Side-chain edits in a minibinder against the ATP synthase delta subunit

The binder covers one face of a helix near the C-terminus of ATP synthase subunit delta from Parachlamydia, together with neighbouring loops. This surface mixes exposed hydrophobic side chains with charged ones. All structures and binding effects described here are predicted by computation, with no experimental measurement behind them.

Target sequence, which may be one domain of the protein: MKRALSLQYAKALFRSTDALEQLNQWQSHLKAFEDMLKQSSDFQRFLISTQFSQEEKKRVLQKCYKDHFDLKFLDFIAYIVKQQKLSHLPLIIQEFSRMLNEKAGVLQAELVTAHPMDPKIIEDLKEKLKKAYQKEIKMDQQINPSIIGGGVLTIGNQMWDFSIKSRLKQMKQTLLTEIRQES

Starting sequence of the 91-residue binder: SSKERLLKFEQKTIKLLDEMEKKLEENKKDPLKQRKIMKKYKKKIEKAGKKYGKGNKLVQKVYKKVMKEYKEAEKIAENNAKIYEKYYLNQ

Here is the predicted structure of the unmutated complex.
Amino acid sequence: MKRALSLQYAKALFRSTDALEQLNQWQSHLKAFEDMLKQSSDFQRFLISTQFSQEEKKRVLQKCYKDHFDLKFLDFIAYIVKQQKLSHLPLIIQEFSRMLNEKAGVLQAELVTAHPMDPKIIEDLKEKLKKAYQKEIKMDQQINPSIIGGGVLTIGNQMWDFSIKSRLKQMKQTLLTEIRQES
Amino acid sequence: SSKERLLKFEQKTIKLLDEMEKKLEENKKDPLKQRKIMKKYKKKIEKAGKKYGKGNKLVQKVYKKVMKEYKEAEKIAENNAKIYEKYYLNQ
């Protein structure tokens, strides 16, 4: 229910342009607006309040943010406020991002490794993921030595942890589990 | 008793794993030293497995499970060390 309605709002903005550049910009705008709401409870309360007219809310949005957001985006926000669905914004962002990635034919992946990896291994991993998902892969790589060795791959809601740190945790858990079973 | 030796083995091995993890984190910029640390602690865990596992099937069972996981972690450390040698030492 809440996801289906949030998809409808995301579609309304998404279909208003064919330009991938504009869609990328609006994704950034949605995230920035969400962050501003989290930083100001007074602003959020103002937008949700029934004490102010829709015209007053729209005027404030335009006056305060026309230099940060394009007018079409501000009209979209005003519409969500009018429909009293501002609480759906996190799901609207999620659905908009999903449609944008699907349109671009790109699957976002994050790879965290303890040490720099052989670029050939990285390309082989990308090829395997591309075949498995039938999409281009945008892989963000990070180095985090605190996992000691190996890496962690995240795609969507799936995570594969092949780090030394995780292996050590598993070994300790095995030792603790056997104590409980044998006692 | 058999359960007392299992407990001692498990307590000793957890202590060794904690010590090793600390040393690995202290040497996070040096995959060659991390490989050496893992080889050193493998021998310490093997020694504990012999000490507490002689004539003790409970310890032997747990030892085998732990060493299976340890070998997988050791493969990761070896691969890290080989990449480091290839790109940073063998110029």
């Amino acid at each position: 229910m809440k996801r289906a309605l949030s998809l409808q709002y995301a579609k309304a903005l998404f279909r208003s342009t064919d330009a991938l550049e504009q869609l990328n910009q609006w994704q950034s705008h949605l995230k920035a607006f969400e962050d501003m709401l989290k930083q100001s409870s007074d602003f959020q309360r103002f937008l949700i309040s029934t004490q102010f007219s829709q015209e007053e809310k729209k005027r404030v949005l335009q006056k305060c943010y026309k230099d940060h957001f394009d007018l079409k985006f501000l009209d979209f926000i005003a519409y969500i406020v009018k429909q009293q669905k501002l609480s759906h914004l996190p799901l609207i962002i999620q659905e908009f991002s999903r449609m944008l990635n699907e349109k671009a034919g790109v699957l976002q992946a994050e790879l965290v490794t303890a040490h720099p990896m052989d670029p050939k291994i990285i390309e082989d991993l990308k090829e395997k993921l591309k075949k498995a998902y039938q999409k281009e892969i945008k892989m963000d790589q990070q180095i985090n030595p605190s996992i000691i060795g190996g890496g962690v791959l995240t795609i969507g809601n799936q995570m594969w942890d092949f780090s030394i740190k995780s292996r050590l945790k598993q070994m300790k858990q095995t030792l603790l589990t056997e104590i409980r079973q044998e006692s | 008793s058999s359960k007392e030796r299992l407990l001692k083995f498990e307590q000793k091995t957890i202590k060794l794993l904690d010590e090793m993890e600390k040393k690995l984190e202290e040497n996070k910029k040096d995959p060659l030293k991390q490989r050496k640390i893992m080889k050193k602690y493998k021998k310490k865990i093997e020694k504990a497995g012999k000490k507490y596992g002689k004539g003790n099937k409970l310890v032997q069972k747990v030892y085998k499970k732990v060493m299976k996981e340890y070998k997988e972690a050791e493969k990761i450390a070896e691969n890290n060390a080989k990449i480091y040698e290839k790109y940073y030492l063998n110029q």

In the starting model, the binder's first and third helices run along the target helix, meeting L168, M171, L175, L176 and I179, with salt bridges to target residues including R167, K172 and E178. The binder also reaches the target loops around H115 and I148. Each candidate is made from the best design so far and compared with it.

Relative to the starting design, E to I at position 69 seems to favor complex formation in the model. In the binder's third helix, E69 forms a salt bridge with target R167 and rests against M171. Isoleucine lies against R167, Q170 and M171, while binder E72 takes over the salt bridge. The likely benefit is a nonpolar side chain covering methionine and the aliphatic parts of its neighbours, with the arginine still paired. The edit is carried forward.

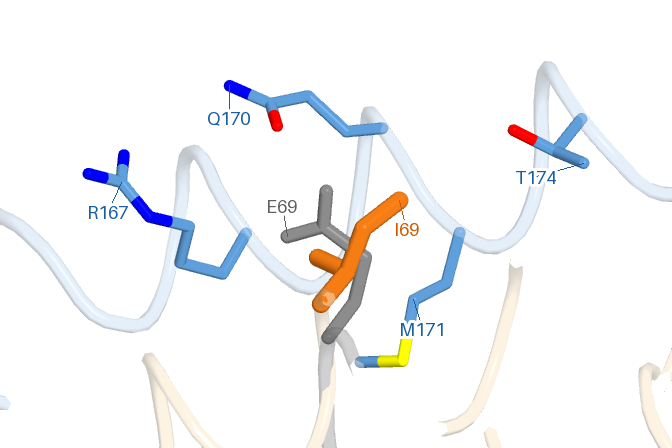
E to I at position 69 beside target R167, Q170, M171 and T174, with the old side chain gray, the new one orange and target residues blue, as in all close-ups. Dashes in these pictures mark polar contacts in a single prediction; only those that persist from model to model count as bonds in the text.

Following K to R at position 3 and E to K at position 10, both in the first helix, the binder is predicted to bind about as strongly as before. Position 3 only grazes the target with either residue. E10 lies against target L175, E178 and I179 and hydrogen bonds to the backbone of I179. K10 stays against L175 and I179, with its hydrogen bond going to the backbone of L175. Contacts elsewhere shift a little, and the pair is not kept.

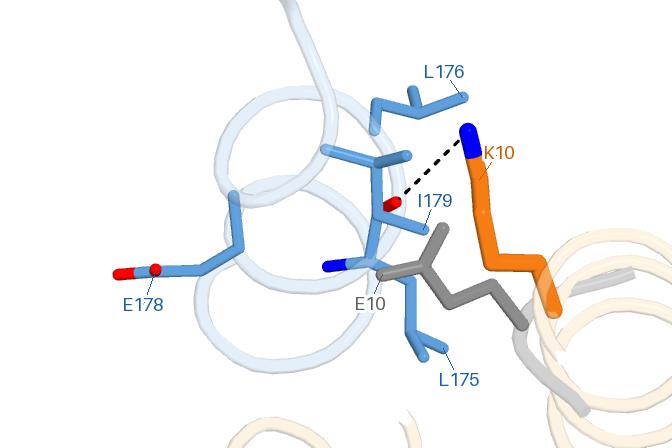
E to K at position 10, with target L175, L176, E178 and I179.

In silico, E to K at position 10 on its own should not appreciably alter affinity. Of the glutamate's contacts, the lysine retains only the one with target L175. A positive charge might be expected to suit the nearby target E178 and E182, but no salt bridge appears in this model. The best design so far is unchanged.

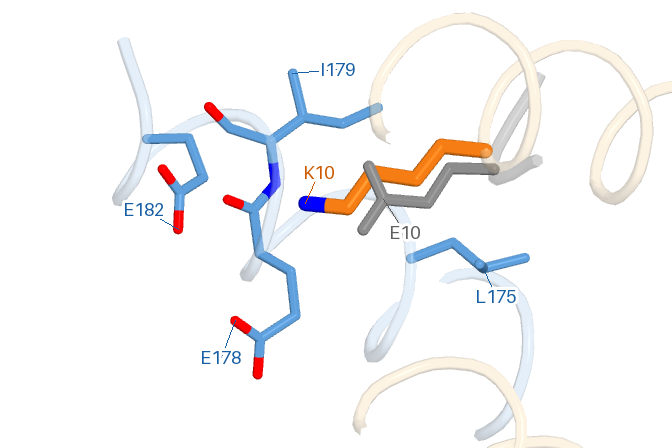
E to K at position 10, with target L175, E178, I179 and E182.

Relative to the best design so far, E to K at position 10 combined with E to L at position 25 is predicted to favor complex formation. K10 here touches target L175, E178 and I179 and hydrogen bonds to the backbone of E178. Position 25, also in the first helix, gives up a salt bridge with target K165, stays against I148 and adds S146. Leucine is plausibly a better partner than glutamate for that isoleucine. Because K10 alone makes little difference, the gain may come from L25 or from the combination; L25 is not tested alone. Both edits are carried forward.

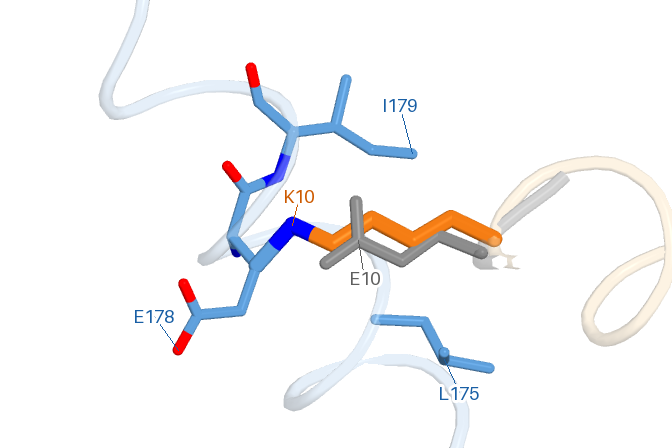
E to K at position 10, with target L175, E178 and I179.

Following E to Q at position 21, the binder is expected to bind about as strongly as before. This first-helix residue keeps its contact with target L168, and its salt bridge with K172 becomes a hydrogen bond. A neutral amide of the same length appears to serve as well as the acid. E21 stays.

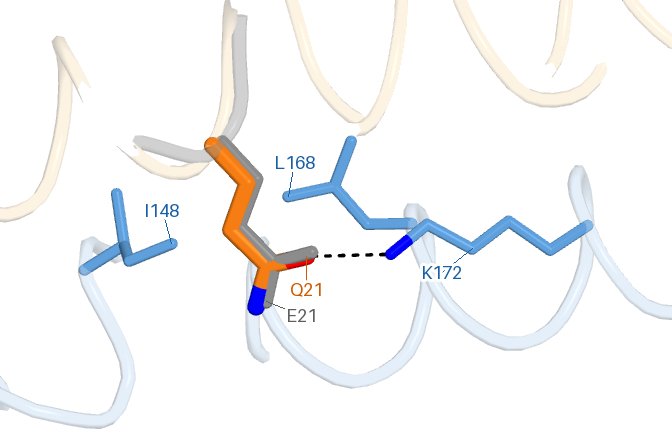
E to Q at position 21, with target I148, L168 and K172.

In silico, K to E at position 65 should leave affinity about the same. K65, in the third helix, rests on target T174 and pairs with E178. Glutamate loses both interactions and puts a like charge near E178. The contacts would suggest a penalty and do not explain its absence, although salt bridges exposed to water often contribute little. The edit is not kept.

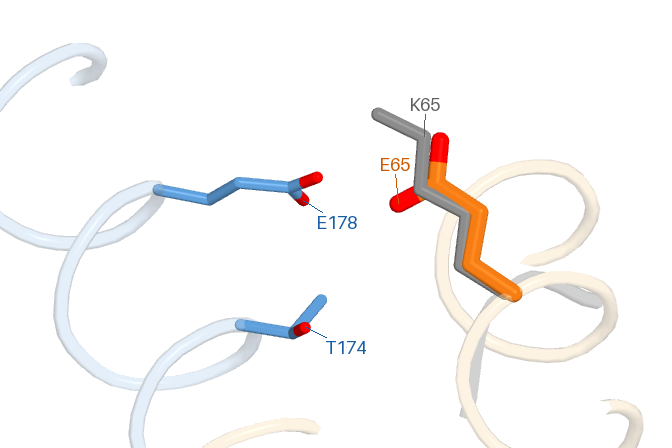
K to E at position 65, with target T174 and E178.

Relative to the best design so far, Y to W at position 88 seems to leave modelled complex formation unaffected. Near the end of the third helix, the tyrosine touches target P116, whereas the larger tryptophan finds no lasting partner. This peripheral contact appears dispensable, and Y88 stays.

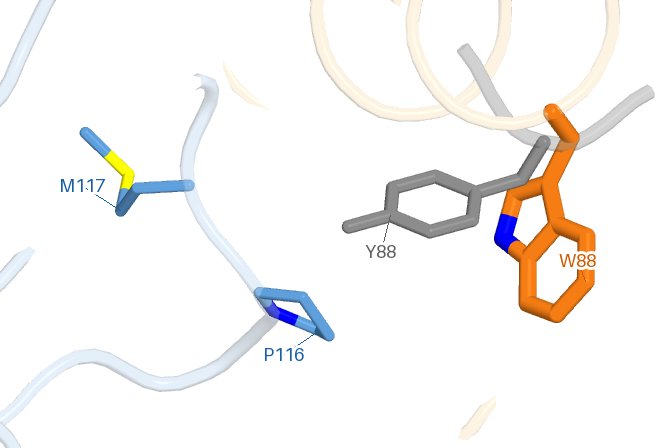
Y to W at position 88, with target P116 and M117.

Following E to D at position 21 and P to L at position 31, the binder is predicted to bind more weakly. The shorter aspartate still touches target L168 but pairs with K165 in place of K172. Position 31, in the second helix, meets target H115 as either proline or leucine. Aspartate is less favorable in a helix than glutamate, and replacing proline may change the local backbone, but the loss cannot be assigned to either edit. Both are dropped.

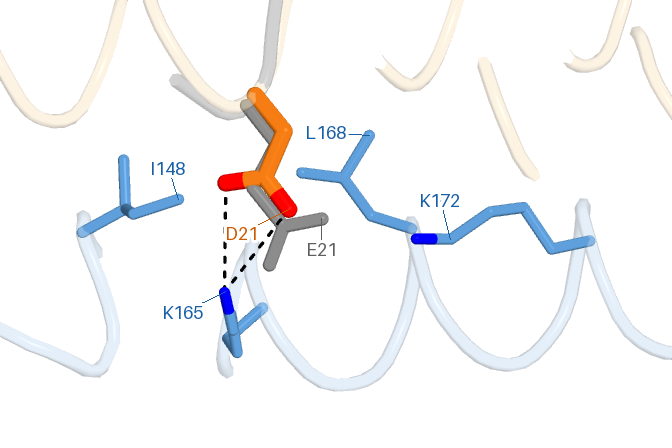
E to D at position 21, with target I148, K165, L168 and K172.

In silico, I to V at position 14 should have little effect on affinity. I14, in the first helix, spans target L175 and L176, while valine, one carbon smaller, reaches only L175. A small hydrophobic residue that preserves the L175 contact seems sufficient. The best design so far retains I14.

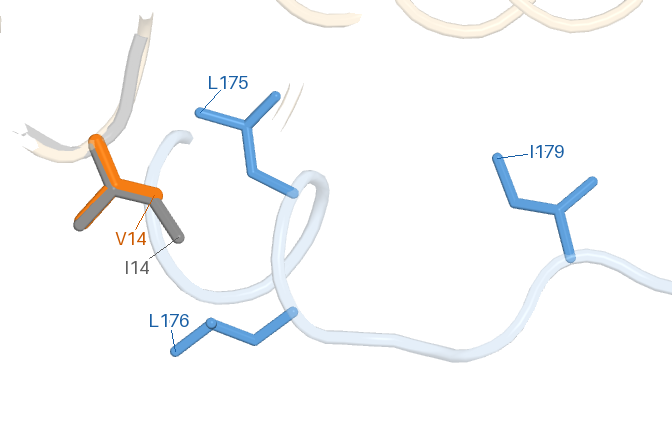
I to V at position 14, with target L175, L176 and I179.

Relative to the best design so far, N to D at position 80 seems to favor complex formation in the prediction. The asparagine, in the third helix, only brushes target H115 and the loop from I148 to G150. Aspartate settles against H115 and hydrogen bonds to the backbone of G150. A carboxylate is a strong acceptor for a backbone NH, so it may anchor this glycine-rich loop better than the similarly sized amide does. The edit is carried forward.

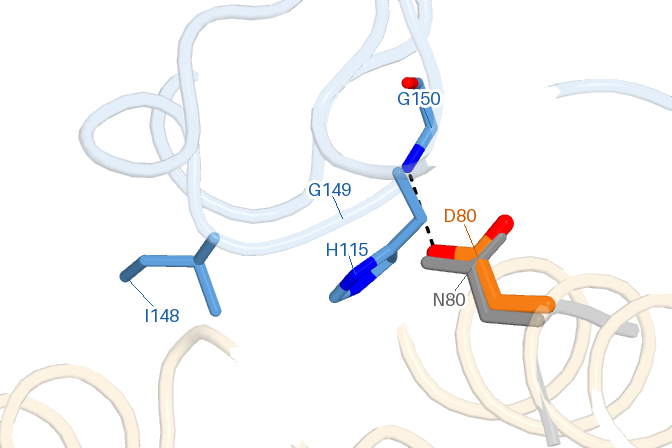
N to D at position 80, with target H115, I148, G149 and G150.

Following E to R at position 21, predicted binding is about as strong as before. Arginine keeps the contact with target L168 but cannot pair with K172; binder L17 also loses touch with K172, and binder L6 with target E182. Together with the glutamine result, this suggests that charge at position 21 matters little, perhaps because binder D18 also offers K172 a partner. E21 again stays.

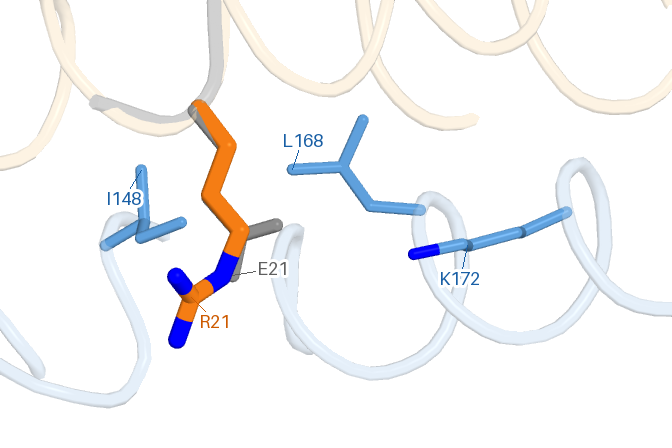
E to R at position 21, with target I148, L168 and K172.

In silico, Y to K at position 70 together with D to L at position 80 should lower affinity. Lysine still touches target M171, but replaces an aromatic ring with a flexible, charged chain. Leucine remains against target H115 and cannot make the hydrogen bond to G150. Binder P31 and Q34 also lose their hold on H115, and binder L6 leaves target E182, while binder Y87 gains a contact with target D118. The result fits a role for the D80 hydrogen bond, though either edit could be responsible. Neither is kept.

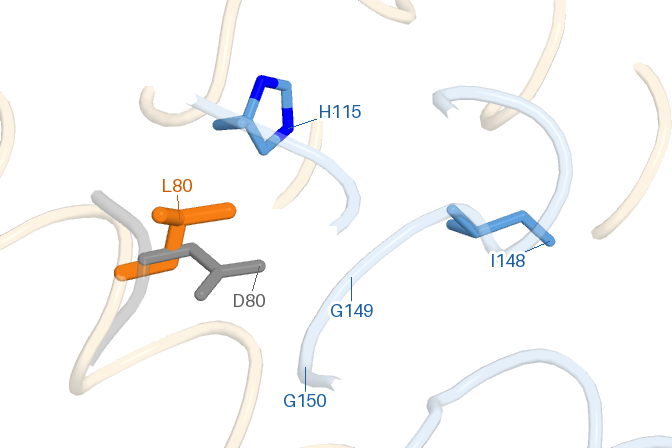
D to L at position 80, with target H115, I148, G149 and G150.

Relative to the best design so far, V to S at position 66 appears to leave computed complex formation unaffected. Valine, in the third helix, contacts target M171 and L175, whereas serine reaches only M171. Binder V62 loses target E178, but binder M20, E21 and Y87 gain contacts with target L168, I148 and D118, respectively. These small adjustments may offset the lost nonpolar surface. V66 is retained.

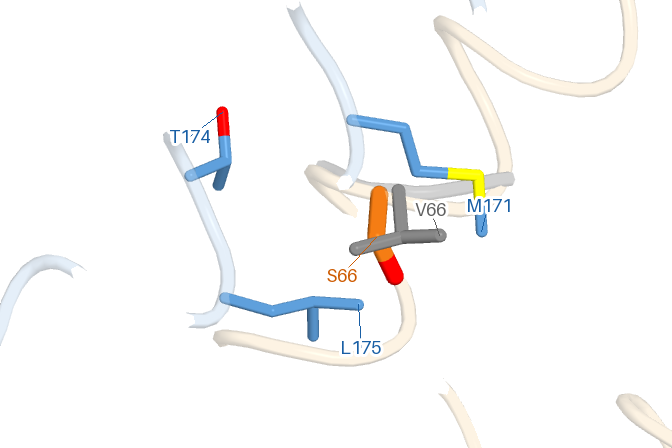
V to S at position 66, with target M171, T174 and L175.

Following K to E at position 23, the binder is expected to bind much as before. Neither side chain at this first-helix position engages the target, which probably explains why reversing the charge is tolerated. The edit is not adopted.

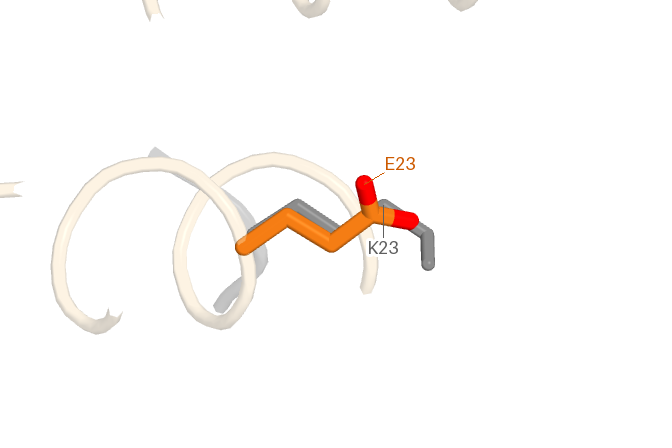
K to E at position 23, with no target residue close enough to be drawn.

In silico, L to Q at position 6 should not noticeably alter affinity. Leucine, near the start of the first helix, lies against target E182, while glutamine merely skims I179. Binder F9 gains a contact with target L175, and binder K10 reaches L176 and the backbone of I179. This end of the interface seems able to rearrange at little cost. L6 stays.

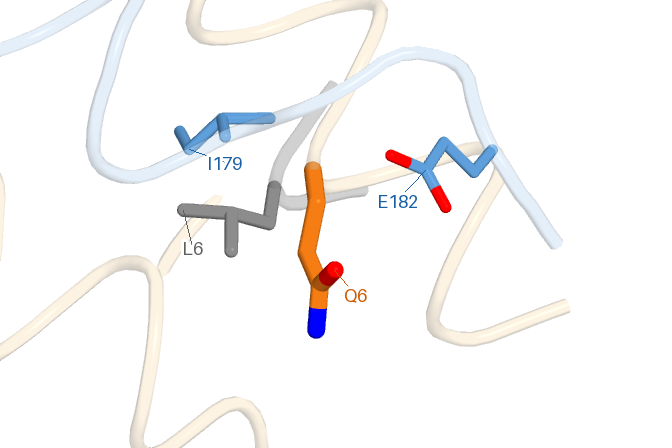
L to Q at position 6, with target I179 and E182.

Relative to the best design so far, Q to E at position 11 with L to K at position 89 is predicted to leave complex formation unaffected. These positions, in the first and third helices, make no persistent contact with the target before or after, so the new charges have no evident partner there. The pair is not kept.

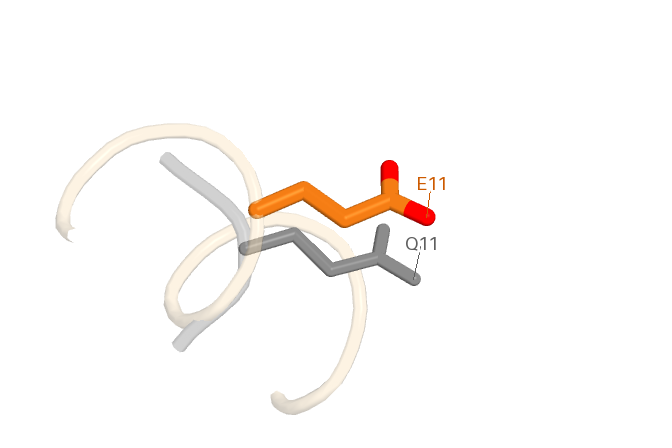
Q to E at position 11, with no target residue close enough to be drawn.

The best design overall carries E to K at position 10, E to L at position 25, E to I at position 69 and N to D at position 80. It is predicted to bind far better than the starting design, and its interface is modelled with confidence.

Final sequence: SSKERLLKFKQKTIKLLDEMEKKLLENKKDPLKQRKIMKKYKKKIEKAGKKYGKGNKLVQKVYKKVMKIYKEAEKIAENDAKIYEKYYLNQ

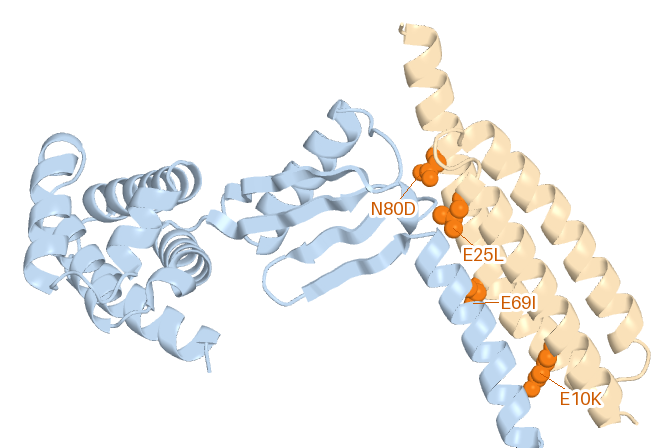
The whole final complex, with the target pale blue, the binder pale orange and the side chains that differ from the start shown as orange spheres.

Against this target, the predictions favor a nonpolar face laid along the target helix. Binder L7, T13, I14, L17, V66, I69 and Y70 together cover target M171, L175, L176 and I179. The clearest preferences are for a hydrophobic side chain at position 69, with an acid nearby at 72 to pair with target R167, and for a short acidic side chain at position 80, beside target H115 and the backbone of G150. Leucine at position 25, against target I148, is favored in combination with lysine at position 10, which also pairs with target E182 in the final model.

The predictions place little weight on the individual salt bridges at positions 21 and 65, tolerate smaller residues at 14 and 66, and are indifferent to the edits tried at 3, 6, 11, 23, 88 and 89. They disfavor aspartate at 21 combined with leucine at 31, and lysine at 70 combined with leucine at 80. The cautious choice is therefore to keep a longer side chain at 21, proline at 31, tyrosine at 70 and aspartate at 80.